The starting design is a nanobody that lies across strands and loops of a Bacteroides protein containing an R13L4/SHOC-2-like leucine-rich repeat domain, with CDR1 and part of CDR3 against a helix. All structures and effects here are computational predictions, and real binding may differ.

Starting design: QVKLEESGGGSVQTGGSLRLTCAASGRTFRLYTFGWFRQAPGKEREFVSGINNRGGIMGYADSVKGRFTISRDNAKNTVDLQMNSLKPEDTAIYYCAAVLVGGDIFTPSGISYWGQGTQVTVSS

Target: MFFGIICIFSSCSKEEEPMKVEPRILLNKTDSLVMLDVYDKTGGGVYWGKTWDRGDYNTWTDVKTEEINGEYRIVNIQISPSAVGSLPATIGQLAELRILYLNGNIVGGLPATIANLTKLEILSVTATALGGEIPKEIGEVKRLKRLYLINNGMTGEIPVELGQLSGLMLIDLSHNHFYGTVPLTLLENPNRGVTLNYNDLTVLSWDCWLDDKYNIPSMLHNRLSGKVPENVRNTERWKDYKWLVGTQQEGYGYIE

Predicted structure:
């Protein structure tokens, strides 16, 4: 008797075998729930250009998946440029996420749970109303290679923890309201491009001009001021790279 | 006002090697980060490799890691791309690119200067 038992044995009769269904590789359950939370919290179904079928992740435009350990995992997300809302803290549960692009009318700052995205390589947040500060927990995103936080109304000091990211090759924090001192740790990687134009930063250590283990950031249109020390003015590094700091906001500027 | 001129392209069989050279003229060479991009037929221009003004490697595309090596020679004002173990997928026009120090060498829209490109064709 074969029908009440999972064992498929074709005996002498043409009784219908249960159809063999190869295991379907599914999207990880946590990834699915989190992605739908992100979609809902950023105005999916209302403001995005295409409405997703919640039961079929193949309809989820701008999400990319890879098979990892027998299930599909979300590895890339591009939030719709017409999105409206906020990035939920649950984003940090996307354990295989490598690339996150944010654009649109997103508010509410970066969640500190960004630190849980330990495989994240690219974070790009551009032309949003995000606001807030860079969370110091960003220093836990050990695989981060490129960070773009451009024109988001962000403020606060640049966290020293960004300098802990030894693989971070490009940082662009332009067109925000960051203030205070550029962390020297951020510059202690001569291979790292650092662009900080159009902020409210006031202090750049003279050490970056005197020791070639540091890179020189671009800091046009900030609030740098003060007299350039003679020992800095006399260096080839100052002569070659001073244009990176050469134009400041009205009422500011270095005096040689 | 940097002018970039690529050379060294051509045809090669699978497994072969080519060395591309980008000669830069104009403004002071040491003020620039350089990179190589490539564009296969029907595809977008993609980052291949970069090298900063200090000779530090800015990275390699995953598809070329271990096979391609970027270098620069400040005395000759050149940037080279040594391409080994070439595959048909490497067939493309290869472009030299430059940004001033601190600029984004990874994103095509951030590039300040482009060369005219040199064709690399890898046959089976």
């Amino acid at each position: 008797m074969f029908f009440g038992i999972i064992c498929i044995f074709s005996s002498c009769s043409k009784e219908e075998e249960p159809m063999k269904v190869e295991p379907r590789i599914l999207l990880n359950k946590t990834d699915s729930l989190v992605m739908l939370d992100v979609y809902d919290k950023t105005g999916g179904g209302v403001y995005w250009g295409k409405t997703w079928d919640r039961g079929d992740y193949n309809t989820w435009t701008d999400v990319k998946t890879e098979e990892i350990n027998g299930e599909y995992r979300i590895v890339n997300i591009q939030i719709s440029p017409s999105a409206v809302g906020s990035l939920p803290a649950t984003i940090g549960q996307l354990a295989e996420l490598r690339i996150l692009y944010l654009n649109g009318n997103i508010v509410g700052g970066l969640p500190a749970t960004i630190a849980n995205l330990t495989k994240l390589e690219i974070l790009s947040v551009t032309a949003t109303a995000l606001g807030g500060e860079i969370p110091k927990e960003i220093g836990e995103v050990k695989r981060l290679k490129r960070l773009y936080l451009i024109n988001n109304g962000m403020t606060g000091e640049i966290p020293v923890e960004l300098g802990q990211l030894s693989g971070l090759m490009l940082i662009d924090l332009s067109h925000n309201h960051f203030y205070g001192t550029v962390p020297l740790t951020l510059l202690e990687n001569p291979n790292r491009g650092v662009t900080l134009n159009y902020n409210d930063l006031t202090v750049l250590s003279w050490d970056c001009w005197l020791d070639d283990k540091y890179n020189i950031p671009s800091m046009l249109h900030n609030r740098l001021s003060g007299k350039v020390p003679e020992n800095v003015r006399n260096t080839e590094r100052w002569k070659d790279y001073k244009w990176l700091v050469g134009t400041q906001q009205e009422g500011y500027g270095y005096i040689e | 006002q940097v002018k970039l001129e690529e050379s060294g392209g051509g045809s090669v069989q699978t497994g072969g090697s080519l060395r591309l050279t980008c000669a830069a003229s104009g403004r002071t060479f040491r003020l620039y980060t350089f990179g190589w991009f490539r564009q296969a037929p029907g595809k977008e221009r993609e980052f291949v490799s970069g090298i900063n003004n200090r000779g530090g490697i800015m990275g390699y595309a995953d598809s070329v890691k271990g096979r391609f090596t970027i270098s620069r020679d400040n005395a000759k004002n050149t940037v080279d791309l040594q391409m080994n173990s070439l595959k048909p997928e490497d067939t493309a026009i290869y472009y030299c690119a430059a940004v001033l120090v601190g600029g984004d060498i990874f994103t095509p829209s951030g590039i300040s200067y482009w060369g005219q490109g040199t064709q690399v064709t890898v046959s089976s």

Numbering is sequential along each chain, not an antibody scheme; residues above 124 are always the target's.

The first variant puts tyrosine in place of Asn52, methionine in place of Asn53 and phenylalanine in place of Arg54, all in CDR2. The asparagines hydrogen-bond to Asn191 and Tyr241 respectively, while the arginine rests on Pro190 and bonds to Asp212's backbone. Should the binder carry these swaps, its predicted affinity falls. No reliable pose emerges, perhaps because large, mostly nonpolar side chains cannot replace those bonds.

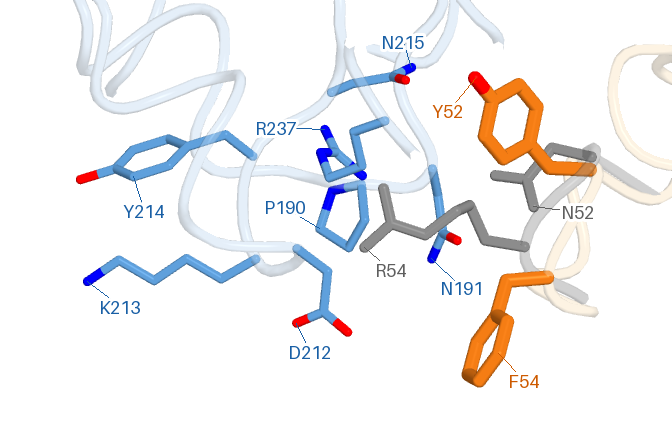
Phe54 and Tyr52, overlaid on the earlier pose near Pro190, Asn191 and Asp212, with old side chains gray, new ones orange and target residues blue. In every panel, a dashed line is a polar contact in that particular model; the text counts only contacts that most of the models share.

Next, phenylalanine goes in place of both Arg54 and CDR3's Asp104, which hydrogen-bonds to Tyr148 and lies against Leu170. This variant is predicted to be a worse binder than the starting design. Its placement is uncertain; neither ring can supply the old side chain's hydrogen bond.

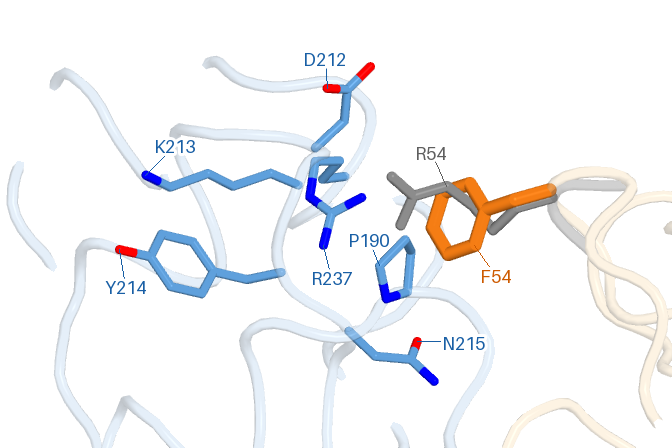
Phe54 in place of arginine, overlaid on the earlier pose near Pro190 and Asp212.

In CDR3, proline goes in place of Leu100, which leans on Trp243, and threonine in place of Gly103, which grazes Leu170. Binding is expected to decrease. The pose is unresolved, and either swap might restrict the loop's shape.

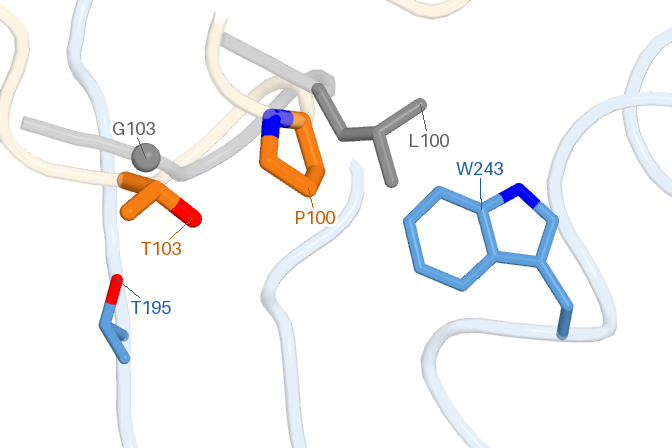
Pro100 and Thr103 in place of leucine and glycine, with Thr195 and Trp243.

Isoleucine in place of Asn53 and serine in place of Asp104 alter the partners of Tyr241 and Tyr148. With these swaps, predicted affinity drops. There is no trustworthy pose, though isoleucine's side chain cannot hydrogen-bond and serine may be too short to reach.

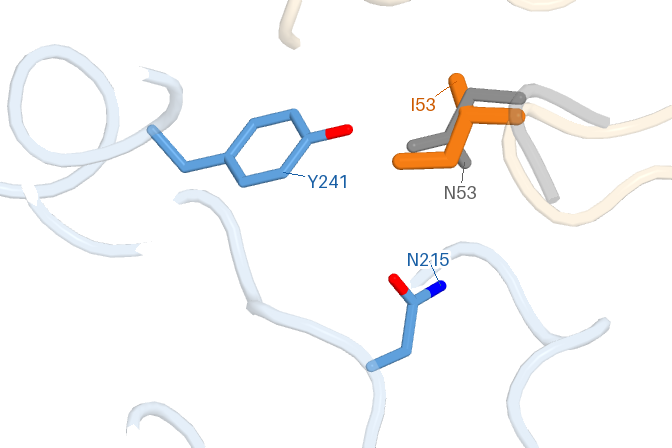
Ile53 in place of asparagine, overlaid on the earlier pose near Asn215 and Tyr241.

Another variant has glutamine in place of CDR1's Leu31, which rests on Asp240 and Tyr241, and histidine in place of Asn53, Tyr241's bonding partner. It is modelled as a better binder and becomes the working design. Gln31 lies against Trp243 and His53 against Tyr241, although Asn52 loses its bond to Asn191 and Met58 loosens from Met169. Flat, polar side chains may suit these exposed aromatic rings, but the credit cannot be divided.

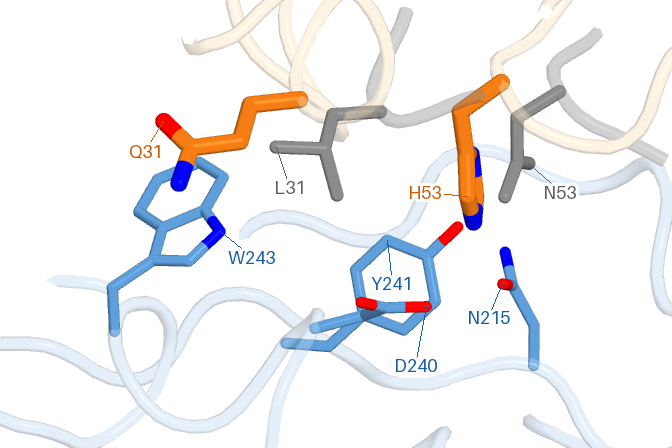
Gln31 and His53 in place of leucine and asparagine, with Asp240, Tyr241 and Trp243.

Tryptophan now goes in place of Met58, which only brushes Met169 and Asn191, and leucine in place of Val101, which sits against Trp243 and Leu244. Binding is expected to decrease sharply from the working design. With no dependable pose, the cause is unclear.

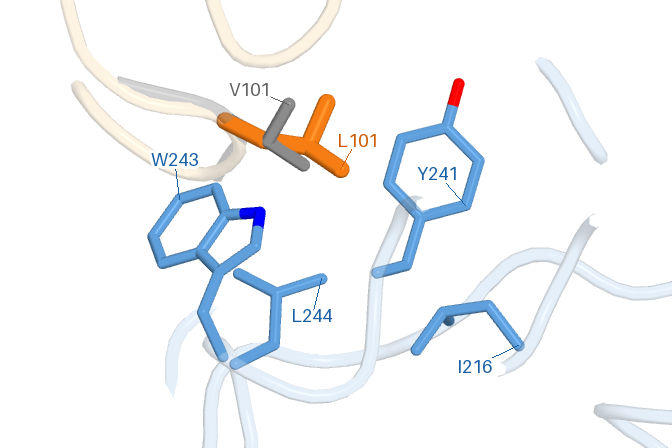
Leu101 in place of valine, overlaid on the earlier pose near Trp243 and Leu244.

Isoleucine in place of Gln31 and tyrosine in place of Arg54 change the residues meeting Trp243 and Asp212's backbone. Predicted affinity falls, and the binder finds no definite position. Removing the positive charge near Arg237 evidently does not suffice, and the arginine's backbone bond may be missed.

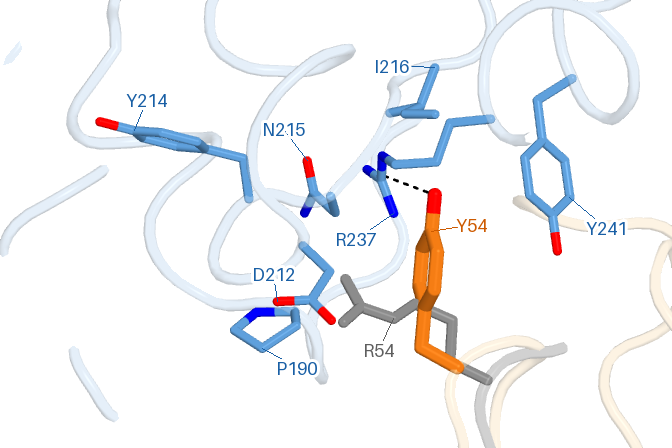
Tyr54 in place of arginine, with Pro190, Asp212 and Arg237.

The next variant has tyrosine in place of Arg30, phenylalanine in place of His53 and isoleucine in place of Val101. The old residues form a salt bridge with Asp240, touch Tyr241, and touch Trp243 and Leu244, respectively. It is computed to be a far worse binder. Its pose is uncertain, with the lost charge pairing one plausible cause.

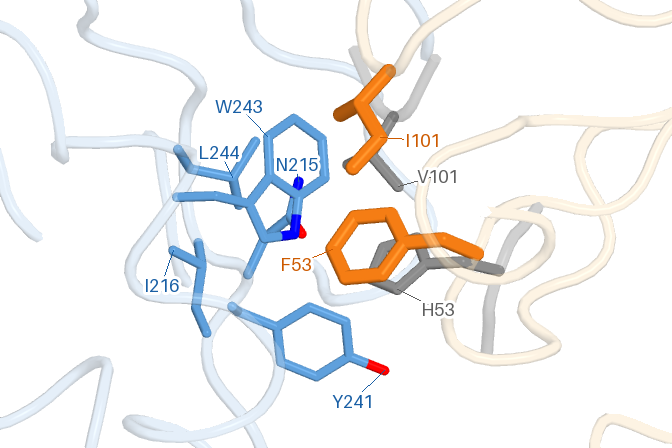
Ile101 and Phe53 in place of valine and histidine, with Tyr241, Trp243 and Leu244.

Alanine goes in place of Gly56, which skims Asn191, and tryptophan in place of the loosely seated Met58. Binding is expected to increase, and both swaps are carried forward. Ala56 settles against Asn191, Arg54 returns to Pro190, and Trp58 covers Met169, Leu170 and Gly193 while hydrogen-bonding to Asn191's backbone. The indole probably suits this patch by pairing a broad nonpolar face with a hydrogen-bond donor, though its earlier showing suggests that context matters.

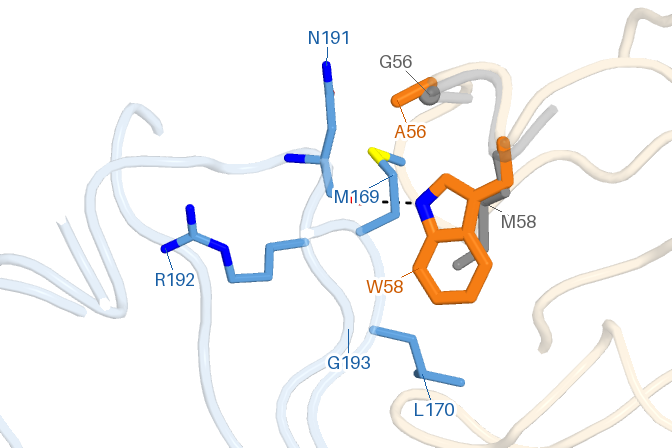
Trp58 and Ala56 in place of methionine and glycine, with Met169, Leu170, Asn191 and Gly193.

Glutamate goes in place of Arg30, the partner of Asp240, and leucine in place of Arg54, which lies on Pro190. Should the binder carry both, its predicted affinity falls steeply. No firm pose results; glutamate would presumably turn attraction to Asp240 into repulsion.

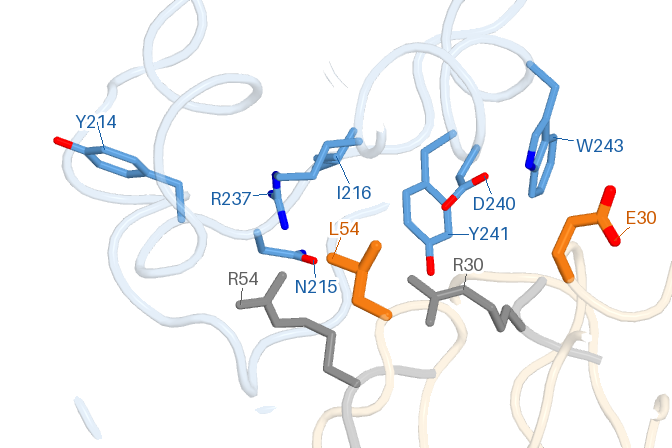
Leu54 and Glu30 in place of arginines, with Arg237, Asp240 and Tyr241.

Valine in place of the salt-bridging Arg30 comes with glutamine in place of Thr107, which has no lasting target contact. This variant is predicted to be a much worse binder, and cannot be placed reliably. Since only Arg30 held the target, its loss is the likelier cause.

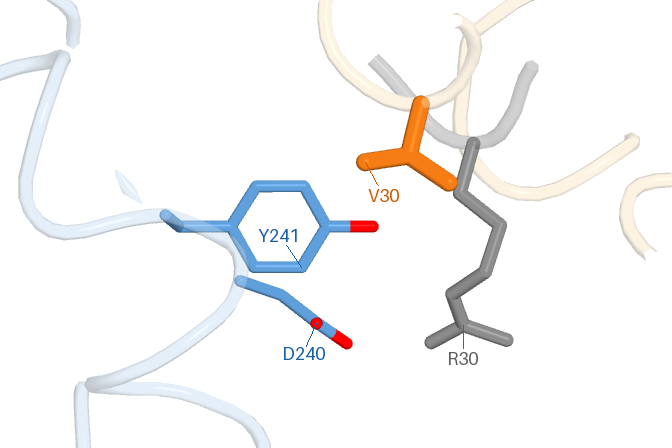
Val30 in place of arginine, with Asp240 and Tyr241.

Leucine goes in place of Val101, now only grazing Tyr241, Trp243 and Leu244, and serine in place of Gly110, which makes no steady contact. Binding is expected to increase, and this becomes the working design. Leu101 reaches Tyr241, Gln31 shifts from Trp243 to Tyr241, and Ser110 stays clear of the target. The longer side chain may fill a gap absent when leucine was first tried, or serine may help indirectly.

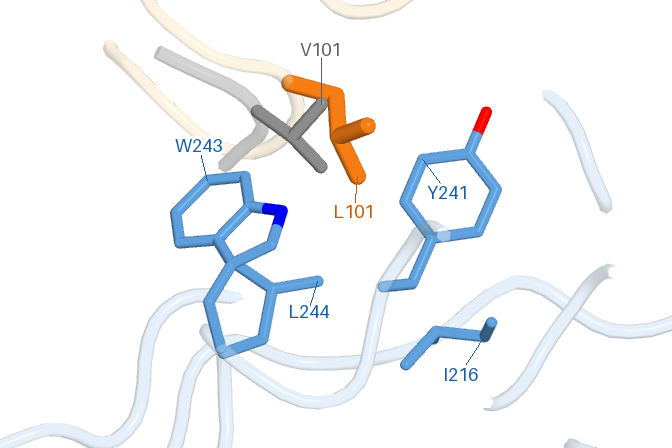
Leu101 in place of valine, with Tyr241, Trp243 and Leu244.

Asparagine goes in place of Gly102, which skims Leu170 and the strand from Gly193 to Thr195, and arginine in place of Gly103, which brushes Leu170. Predicted affinity rises, so both swaps are kept. Asn102 lies against Arg192 and Gly193 and hydrogen-bonds to the backbone of Pro190 and Arg192; Arg103 rests on Trp243, while Gln31 leaves Tyr241. The small amide seems well matched to exposed backbone.

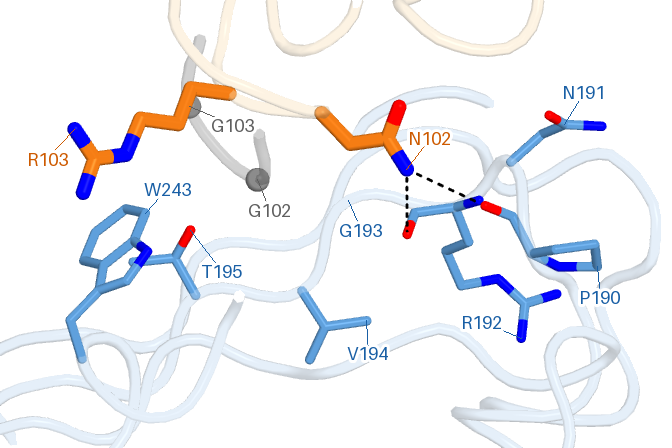
Asn102 and Arg103 in place of glycines, with Pro190, Arg192, Gly193 and Trp243.

Phenylalanine in place of that backbone-bonding Asn102 is paired with tyrosine in place of Phe106, which rests on Arg146 and Leu170. The variant is modelled as a far worse binder. Tyr106 keeps the same partners, while Phe102 presses on Gly193, Val194, Asn215 and Ser218 without hydrogen bonds. Covering polar groups without satisfying them is the likely cost.

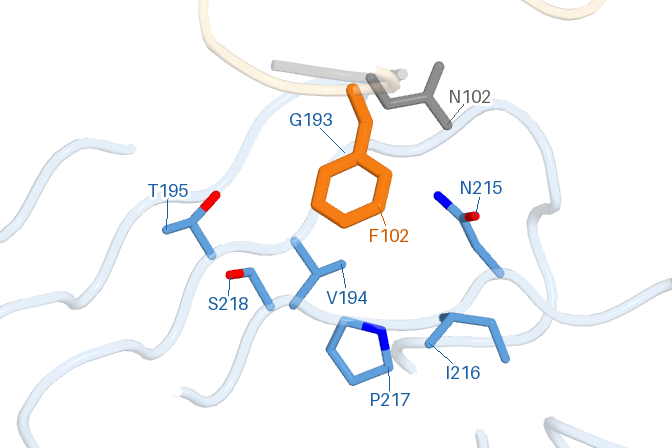
Phe102 in place of asparagine, with Gly193, Val194, Asn215 and Ser218.

Leucine goes in place of both Arg54, against Pro190, and Asp104, bonded to Tyr148. Binding is expected to decrease greatly. No clear pose remains, and the loss of the carboxylate's bond to the tyrosine hydroxyl may contribute.

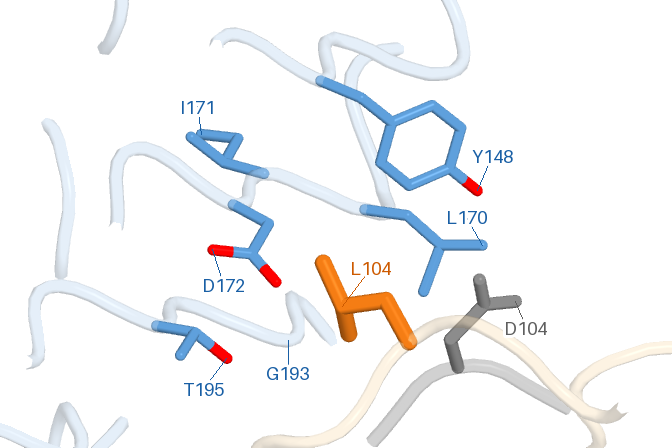
Leu104 in place of aspartate, with Tyr148 and Leu170.

Histidine goes in place of Gln31 and valine in place of Thr33, neither of which steadily touches the target, with glycine in place of Arg103, which lies on Trp243. Should the binder carry all three, its predicted affinity rises, and they are kept. His31 hydrogen-bonds to Asp240's side chain and backbone and nestles against Tyr241 and Trp243. Val33 makes no lasting contact, and Gly103 only brushes Leu170 and Thr195. Arg30 regains its salt bridge, and Asn102 bonds to Asn215. Histidine's polar ring plausibly serves both the acid and the aromatics, perhaps in space that Arg103 vacates.

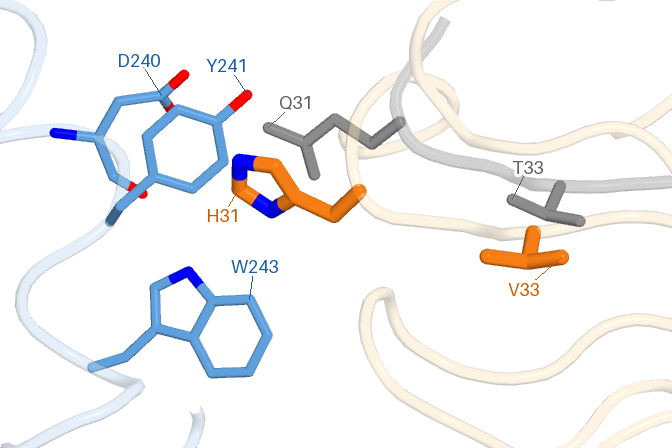
His31 and Val33 in place of glutamine and threonine, with Asp240, Tyr241 and Trp243.

This last variant is the best overall, with a confidently modelled interface and far stronger predicted binding than the start. It carries His31, Val33, His53, Ala56, Trp58, Leu101, Asn102 and Ser110.

Final design: QVKLEESGGGSVQTGGSLRLTCAASGRTFRHYVFGWFRQAPGKEREFVSGINHRGAIWGYADSVKGRFTISRDNAKNTVDLQMNSLKPEDTAIYYCAAVLLNGDIFTPSSISYWGQGTQVTVSS

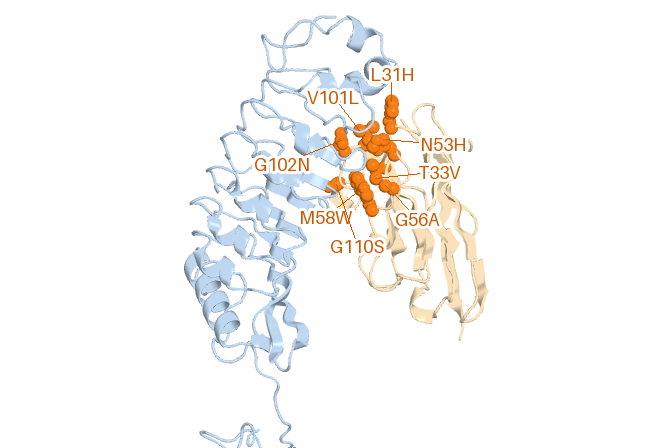
The final complex, target pale blue and binder pale orange, with side chains that differ from the start as orange spheres.

At the target's helix, the predictions favor a positive charge at binder position 30 for Asp240, a hydrogen-bonding ring at 31, and leucines at 100 and 101 against Tyr241, Trp243 and Leu244. Around Asn191 they favor asparagine at 52, a small alanine at 56 and tryptophan at 58, which also covers Met169 and Leu170. Position 102 suits a small amide, which ends up bonding to Asn215, Ser218 and the backbone of Val194 and Ile216. Asp104 pairs with Tyr148, and Phe106 covers Arg146 and Leu170. The predictions disfavor replacing Arg30, Arg54 or Asp104, or putting a bulky nonpolar ring at 102, though each such swap was tried only alongside others.